# Recognizing a Charged, Tryptophan-Bearing Surface on an XRE Regulator

A protein surface that mixes charged groups with tryptophan rings poses a double problem. A partner has to cover the rings while compensating any polar groups that it takes away from water. Such a site, on a bacterial XRE family transcriptional regulator, was the target of a helical minibinder of 76 residues.

Target sequence: MPTSKRPASDARKVFGIRLREARWERDLTLEDVAEKADMNWSYIAQVERGERNVSIDNLAALADAVDMALPDLLQPLPAGTDDQKTQAVSKKKKQTNG

Starting binder sequence: PSEEERKERFRRFKERYKRRIREARERGDEKEKRYIHEISDIFHEASAPQREKLLEIVERNESPEEILKLVEKELQ

Here is the predicted structure of the unmutated complex.
């Protein structure tokens, strides 16, 4: 049973980003995934933006539509590869010794 | 334009953009590939009147980066 203090929306963003990445890697449009998953593409677009509470059955159907195992689409995002702008690193840079 | 003509124009747009995605992938041009995907996604979500305006932008321009900027401006 979920607790009242857990942020529920972060999993939506992780799944949405990874779904879009998988879809783009396979040269699939929103319509292609919609046909494979028997969903409409507007719903899928909302899922990719993290805007929908998606049932576990729908997560599984979407993973299948992009030929991915569901756990792979739920892996935490590595730093520097998310689709948000990486925050600029304004650290001092040392020149390499020539 | 009839519903059939609009479907056909959209189908041709989708085929062209799929080809461009593959070509960008083969060159390793990840930035261009992402622009092309974003344009395609915008077209899928656009209304019929918006889609007609967006097609004009695509037909007059070749650079995906420039197209995406113009498309985003049109939709603001």
């Amino acid at each position: 049973m979920p607790t009242s203090k857990r942020p529920a929306s972060d999993a939506r963003k992780v799944f949405g980003i990874r779904l879009r990445e998988a879809r783009w890697e396979r040269d699939l449009t929103l319509e292609d995934v919609a046909e494979k998953a028997d969903m409409n593409w507007s719903y899928i677009a909302q899922v990719e933006r993290g805007e929908r509470n998606v049932s576990i059955d729908n997560l599984a159907a979407l993973a299948d539509a992009v030929d991915m195992a569901l756990p792979d689409l739920l892996q935490p995002l590595p730093a520097g590869t998310d689709d948000q702008k990486t925050q600029a690193v304004s650290k001092k840079k040392k020149q390499t010794n020539g | 334009p009839s519903e059939e003509e609009r479907k056909e124009r959209f189908r041709r747009f989708k085929e062209r953009y799929k080809r461009r995605i593959r070509e960008a992938r083969e060159r390793g041009d990840e930035k261009e590939k992402r622009y092309i995907h974003e344009i395609s996604d915008i077209f899928h979500e656009a209304s019929a009147p918006q889609r007609e305006k967006l097609l004009e932008i695509v037909e007059r321009n070749e650079s995906p980066e420039e197209i995406l900027k113009l498309v985003e401006k049109e939709l603001q």

Binder helix 2 ran past the target's Trp24 and Trp41, while helix 1 presented basic side chains to the target's Asp27, Glu31 and Asp32. All structures and binding effects here were computed, and none was measured at the bench. Each candidate was made from, and compared with, the best design up to that point, called the reference.

## The acidic rim and the scaffold behind it

The first candidate changed binder Lys33, on helix 2, to Arg. The lysine only grazed the target's Trp24 and Glu25. The edit was predicted to strengthen binding, and this candidate became the reference. Arg33 formed a hydrogen bond to the backbone of target Glu25 and a salt bridge with target Asp27, which also gained a hydrogen bond from binder His37. Arginine's long reach and broad guanidinium group probably let it span acceptors that lysine could not.

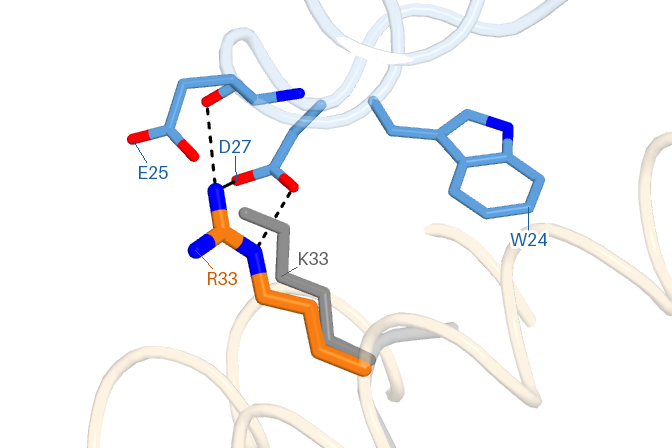
Lys33 to Arg beside target Trp24, Glu25 and Asp27, with the old side chain gray, the new one orange and target residues blue. These views use one predicted model apiece and draw its polar contacts as dashes; the text counts only contacts that most of the models share.

Binder Leu68, on helix 4, had no lasting contact with the target and was changed to Tyr. By the model, this candidate was less likely to bind. The tyrosine also stayed out of the interface, while binder His44 lost its backbone hydrogen bond to target Trp41. The contacts did not explain this distant effect.

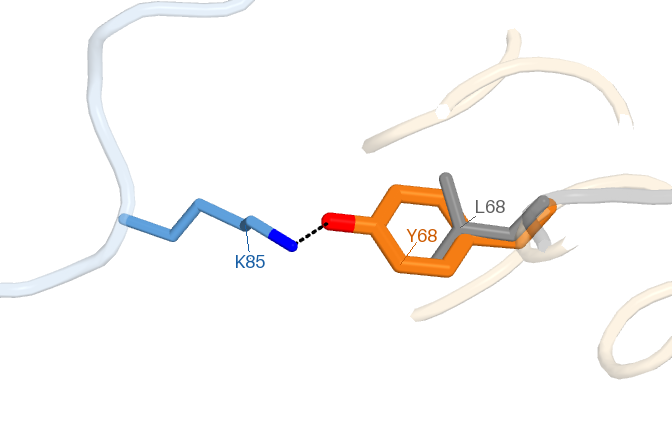
Leu68 to Tyr, with target Lys85 drawn and the old binder overlaid on the new pose.

The edit His37 to Gln replaced a helix 2 residue that lay against target Trp24 and Asp27, hydrogen-bonding to the Trp24 backbone and to Asp27. Predicted binding was essentially unchanged, and the histidine stayed. Glutamine preserved the Trp24 interactions but left Asp27, against which binder Arg25 now rested. Binder Arg33 lost its bond to the target's Glu25 backbone, and binder Arg34 its salt bridge with target Glu21, suggesting some slack in this polar network.

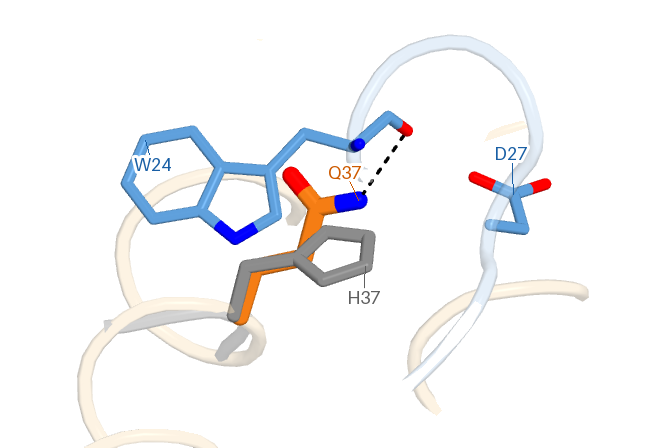
His37 to Gln beside target Trp24 and Asp27, with the old binder overlaid on the new pose.

On helix 1, binder Arg25, which formed a salt bridge with target Asp27, was changed to Lys. This was predicted to weaken binding greatly. Lysine kept the salt bridge, and the only contact lost was the backbone hydrogen bond between binder His44 and target Trp41. That hardly explained so large an effect, but positive charge alone appeared insufficient at position 25.

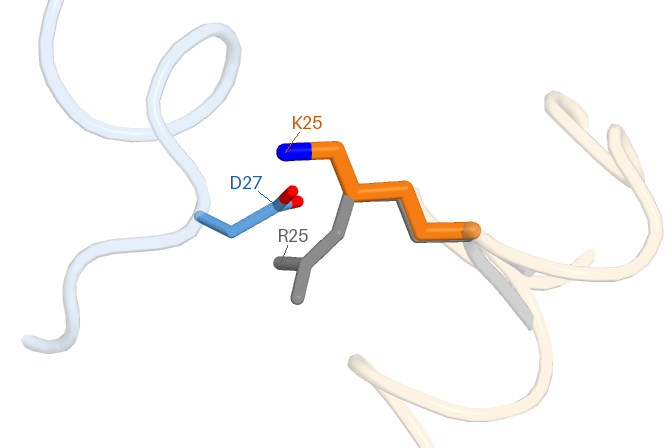
Arg25 to Lys beside target Asp27, with the old binder overlaid on the new pose.

Next came Arg33 to Pro, at the binder residue linking the target's Glu25 backbone and Asp27. The edit was predicted to impair binding. Proline made no persistent target contact, and binder His44 again lost its backbone bond to target Trp41. Proline cannot donate hydrogen bonds and tends to distort helices, so either property may have contributed.

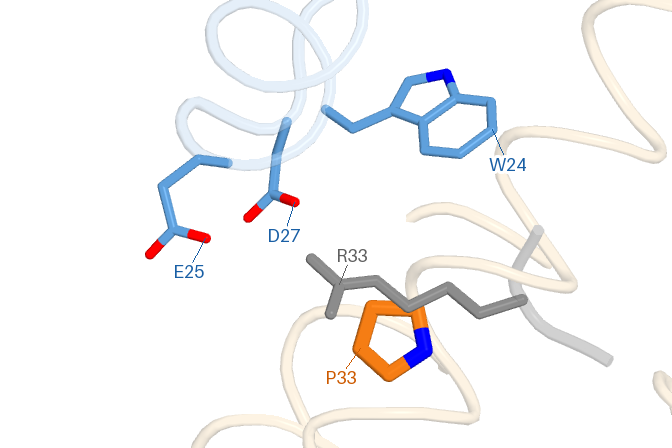
Arg33 to Pro near target Trp24, Glu25 and Asp27.

## Along helix 2, around target Trp24 and Arg49

One candidate combined Glu38 to Gln with Gln50 to Leu. Binder Glu38 rested against target Trp24, whereas Gln50, on helix 3, had no regular partner on the target. Together the edits were predicted to diminish binding. Gln38 still met the tryptophan, Leu50 remained unengaged, and the backbone bond from binder His44 to target Trp41 disappeared. The cost could not be assigned to either edit alone.

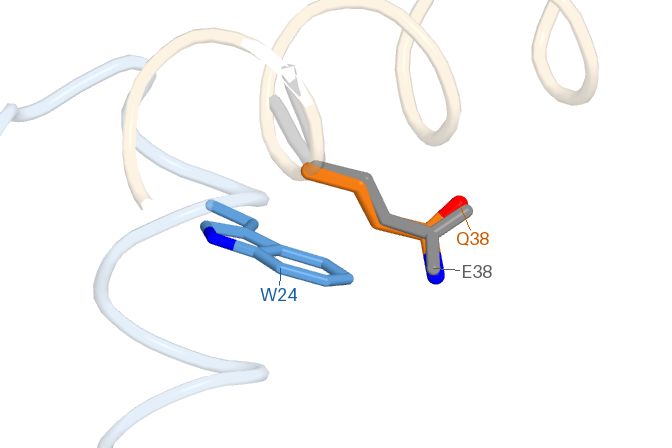
Glu38 to Gln beside target Trp24, with the old binder overlaid on the new pose.

Glu38 to Gly removed the same binder side chain from its place against target Trp24. The model made this candidate much less likely to bind. Glycine scarcely reached the ring, and the binder shifted on the target. Lost cover for the tryptophan and a more flexible helix were both plausible causes.

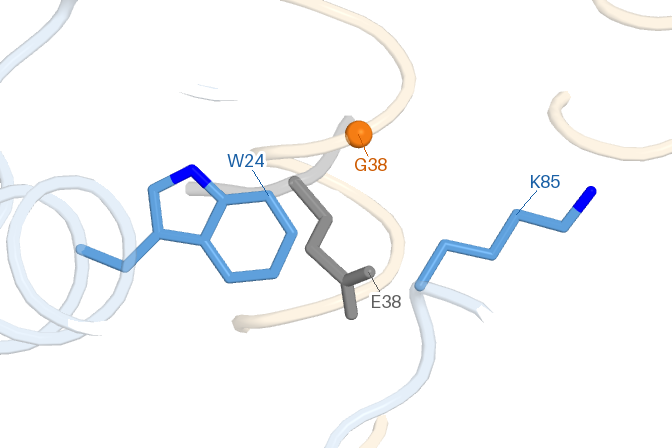
Glu38 to Gly, shown with target Trp24 and Lys85.

Glu45 to Asp was paired with Leu68 to Arg. Binder Glu45 touched target Ala45 and formed a salt bridge with target Arg49, while Leu68 lay outside the interface. A large weakening of binding was predicted. Asp45 held the salt bridge but lost the alanine contact, and Arg68 found no stable partner. The binder moved, separating its Asp41 from target Leu30 and breaking its His44 backbone bond to target Trp41. The shorter acid may have pulled helix 2 out of position, though the edit at 68 could also have mattered.

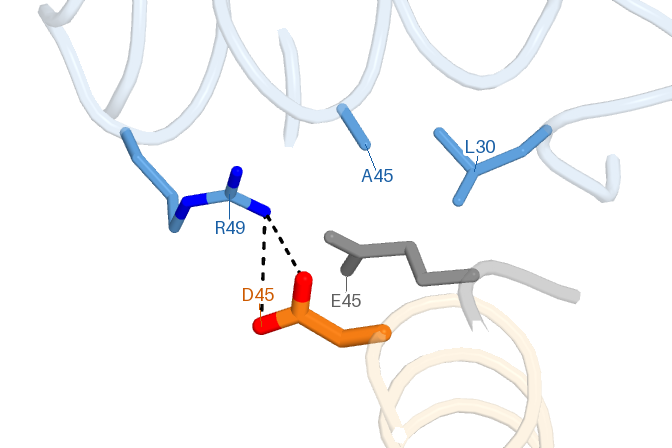
Glu45 to Asp, shown with target Leu30, Ala45 and Arg49.

Arg33 to Glu reversed the charge of the binder residue that engaged target Asp27 and the Glu25 backbone. It was predicted to impair binding severely, and no reliable bound arrangement emerged. A carboxylate here would probably be repelled by those acidic residues, which would explain why it fared worse than uncharged proline.

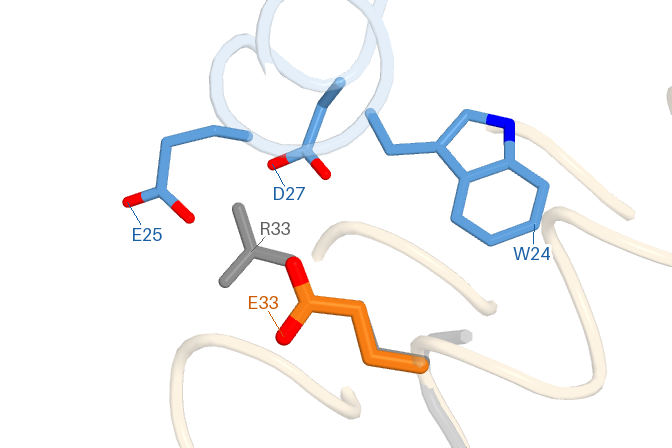
Arg33 to Glu, overlaid on the reference pose near target Trp24, Glu25 and Asp27.

## The patch between target Arg23 and Trp41

Another candidate carried Asp41 to Lys and His44 to Phe. Binder Asp41 formed a salt bridge with target Arg23, hydrogen-bonded to Trp24 and touched Leu30, although it sat near the target's like-charged Glu48. Binder His44 lay against target Thr29 and Trp41, with a backbone bond to the latter. The pair was predicted to diminish binding sharply. The model could not place this binder with confidence. Lysine facing Arg23 was a plausible source of repulsion, but neither edit was tested alone.

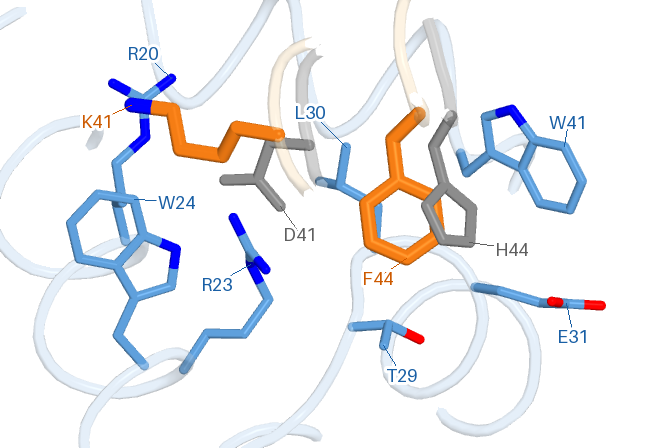
Asp41 to Lys and His44 to Phe, overlaid on the reference pose near target Arg23, Trp24, Thr29 and Trp41.

Lys18 to Tyr was then combined with Asp41 to Ile. In the reference, these binder residues formed salt bridges with target Asp32 and Arg23, respectively. This candidate was far less likely to bind, by the model, and its position on the target was uncertain. Neither replacement could form an ion pair, so the loss of either bridge, or both, may have been responsible.

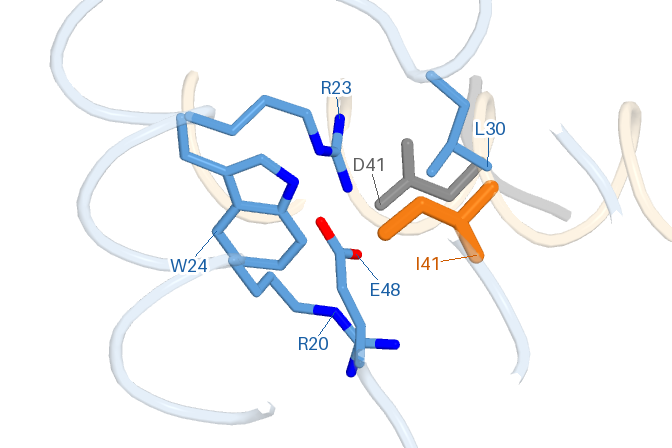
Asp41 to Ile, overlaid on the reference pose near target Arg23, Trp24, Leu30 and Glu48.

His44 to Tyr came together with Leu68 to Tyr. The binder's histidine contacted target Thr29 and Trp41, and its leucine had no lasting target contact. The combination was predicted to boost binding, and both edits entered the reference. Tyr44 lay against target Thr29, Leu30, Glu31 and Trp41, kept the backbone bond to Trp41 and added a hydrogen bond to Glu31. Tyr68 remained out of contact and had been unfavorable alone, so the gain probably came from Tyr44, whose larger ring and hydroxyl suited a partly nonpolar patch bordered by an acid.

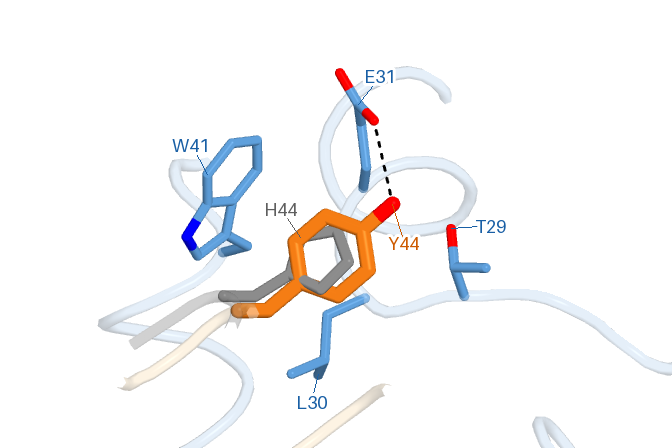
His44 to Tyr among target Thr29, Leu30, Glu31 and Trp41.

## The flanks of the target's two tryptophans

His37 to Gln was tried again in the new reference, where the binder's histidine still engaged target Trp24 and Asp27. Predicted binding held about level, and the edit was not retained. Glutamine kept only the Trp24 interactions. As the binder shifted, its Phe10 met target Trp41, its Arg25 bonded to the target's Glu25 backbone, and its Arg33 switched from that backbone to Trp24's. These new contacts may have offset the losses.

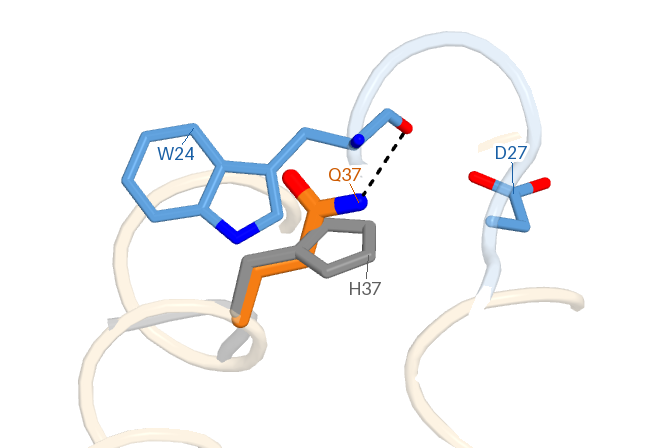
His37 to Gln near target Trp24 and Asp27, with the old binder superimposed on the new pose.

Binder Ala48, a helix 3 residue without a consistent target contact, was changed to Pro. No appreciable change in binding was predicted, so the reference stood. Proline likewise stayed clear of the target, and was perhaps tolerated because it sat at the start of a helix, where its ring is easier to accommodate.

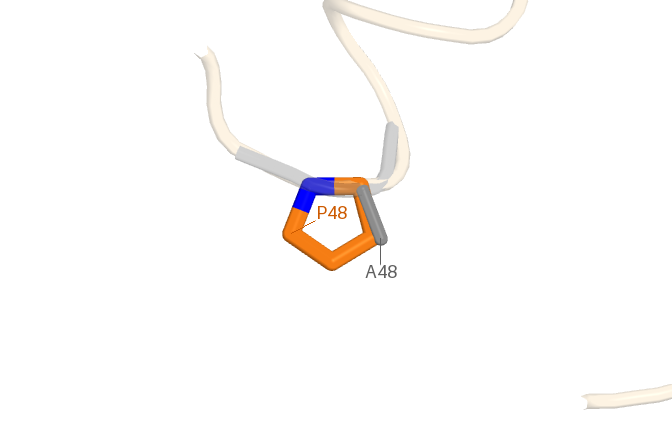
Ala48 to Pro, with the old binder overlaid on the new pose and no target residue close enough to draw.

Asp41 to Met and Tyr44 to Glu altered both the binder's partner for target Arg23 and its ring against target Thr29, Leu30, Glu31 and Trp41. The edits were predicted to weaken binding drastically, leaving no dependable model of the complex. Methionine could not supply the salt bridge, and Glu44 would have brought negative charge toward target Glu31. Either could have accounted for the result.

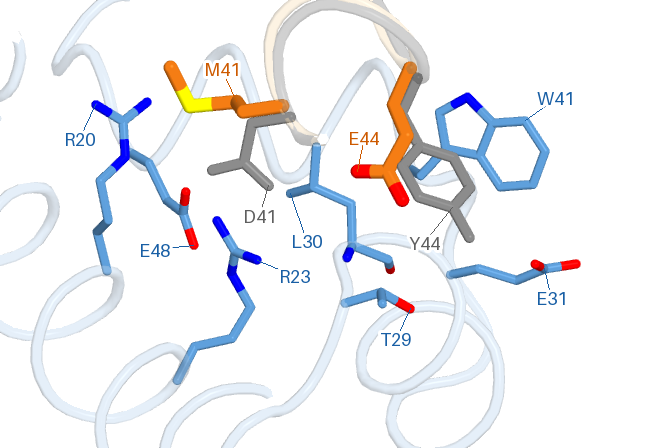
Asp41 to Met and Tyr44 to Glu, overlaid on the reference pose near target Arg23, Leu30, Glu31 and Trp41.

Ile21 to Leu reshaped a binder side chain on helix 1 that leaned against target Asp27. By the model, the candidate was about as likely to bind as the reference, which was kept. Leucine maintained the contact, and in a shifted arrangement binder Arg25 and Arg33 gained hydrogen bonds to the backbones of target Glu25 and Trp24, respectively. The exact branching at position 21 seemed to matter little.

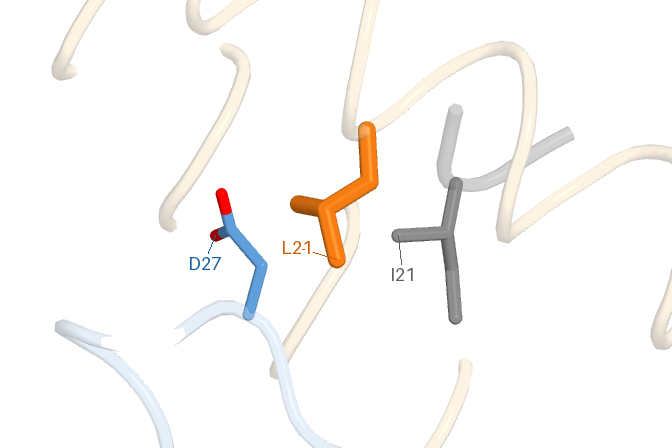
Ile21 to Leu beside target Asp27.

His37 to Gln was also combined with Glu38 to Gln. Both original binder residues touched target Trp24, and the histidine reached target Asp27 as well. Binding was predicted to stay much the same, and neither edit was carried forward. Both glutamines lay against Trp24, and Gln37 kept the backbone bond there but lost Asp27. The binder shifted, with its Arg25 and Arg33 rearranging as they had for Gln37 alone in this reference. Bulk beside the tryptophan apparently counted for more than charge at position 38.

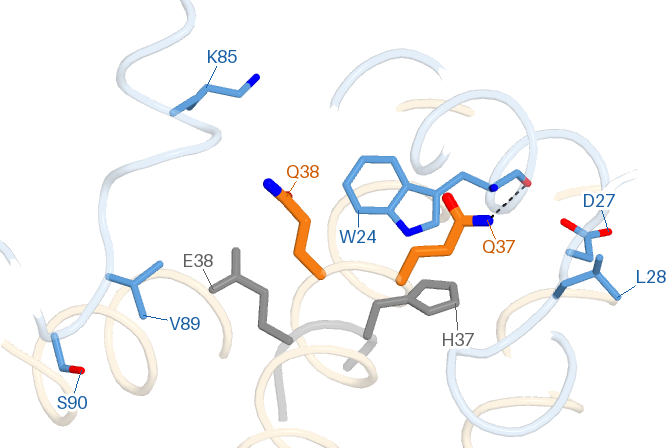
His37 to Gln and Glu38 to Gln, shown with target residues including Trp24, Asp27 and Leu28.

Glu30 to Leu was paired with Tyr44 to Gly. Binder Glu30 had no sustained target contact, whereas Tyr44 covered target Thr29, Leu30, Glu31 and Trp41. These edits were predicted to impair binding greatly. The binder's new leucine stayed unengaged, Gly44 only brushed target Trp41, and the binder changed position. Removal of the ring was the more evident explanation, although the pairing left that unproven.

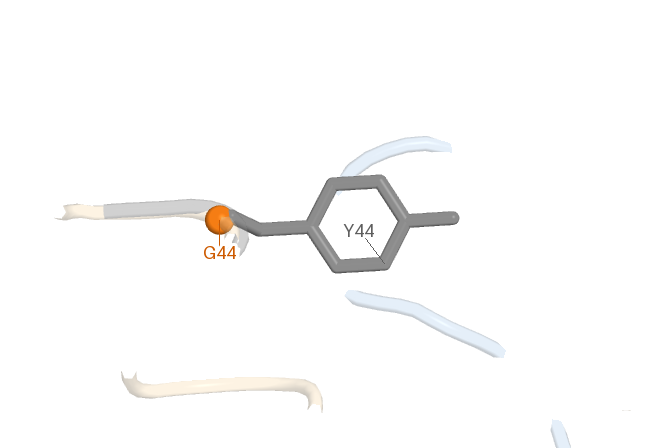
Tyr44 to Gly, with the old binder overlaid on the new pose and no target residue near enough to draw.

## The interface as a whole

The best design was the candidate carrying Lys33 to Arg, His44 to Tyr and Leu68 to Tyr. By the model, it was far more likely to bind than the starting design, and its interface was predicted with confidence.

Final binder sequence: PSEEERKERFRRFKERYKRRIREARERGDEKERRYIHEISDIFYEASAPQREKLLEIVERNESPEEIYKLVEKELQ

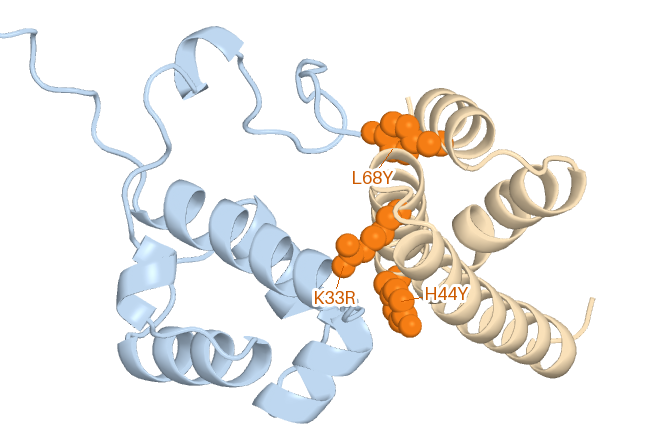
The final complex, with the target pale blue, the binder pale orange and the side chains that differ from the start as orange spheres.

The predictions favored a binder whose charges followed those of the target. At the acidic rim around target Glu25 and Asp27, they preferred arginine to lysine at binder positions 25 and 33. Binder Lys14, Lys18 and Arg34 paired with target Glu31, Asp32 and Glu21, though their separate contributions were not established. Opposite target Arg23 and Arg49, the favored design kept binder Asp41 and Glu45, a preference inferred only from paired edits.

Beside the target's tryptophans, the predictions favored side chains offering both surface and polar groups: tyrosine at binder position 44, histidine or glutamine at 37, and glutamate, or possibly glutamine, at 38. Isoleucine and leucine served about equally at 21. The changes to avoid, by the model, were an acid or proline at 33 and glycine at 38 and, with the caution owed to paired edits, loss of the acid at 41, a shorter acid at 45, and glycine or glutamate at 44.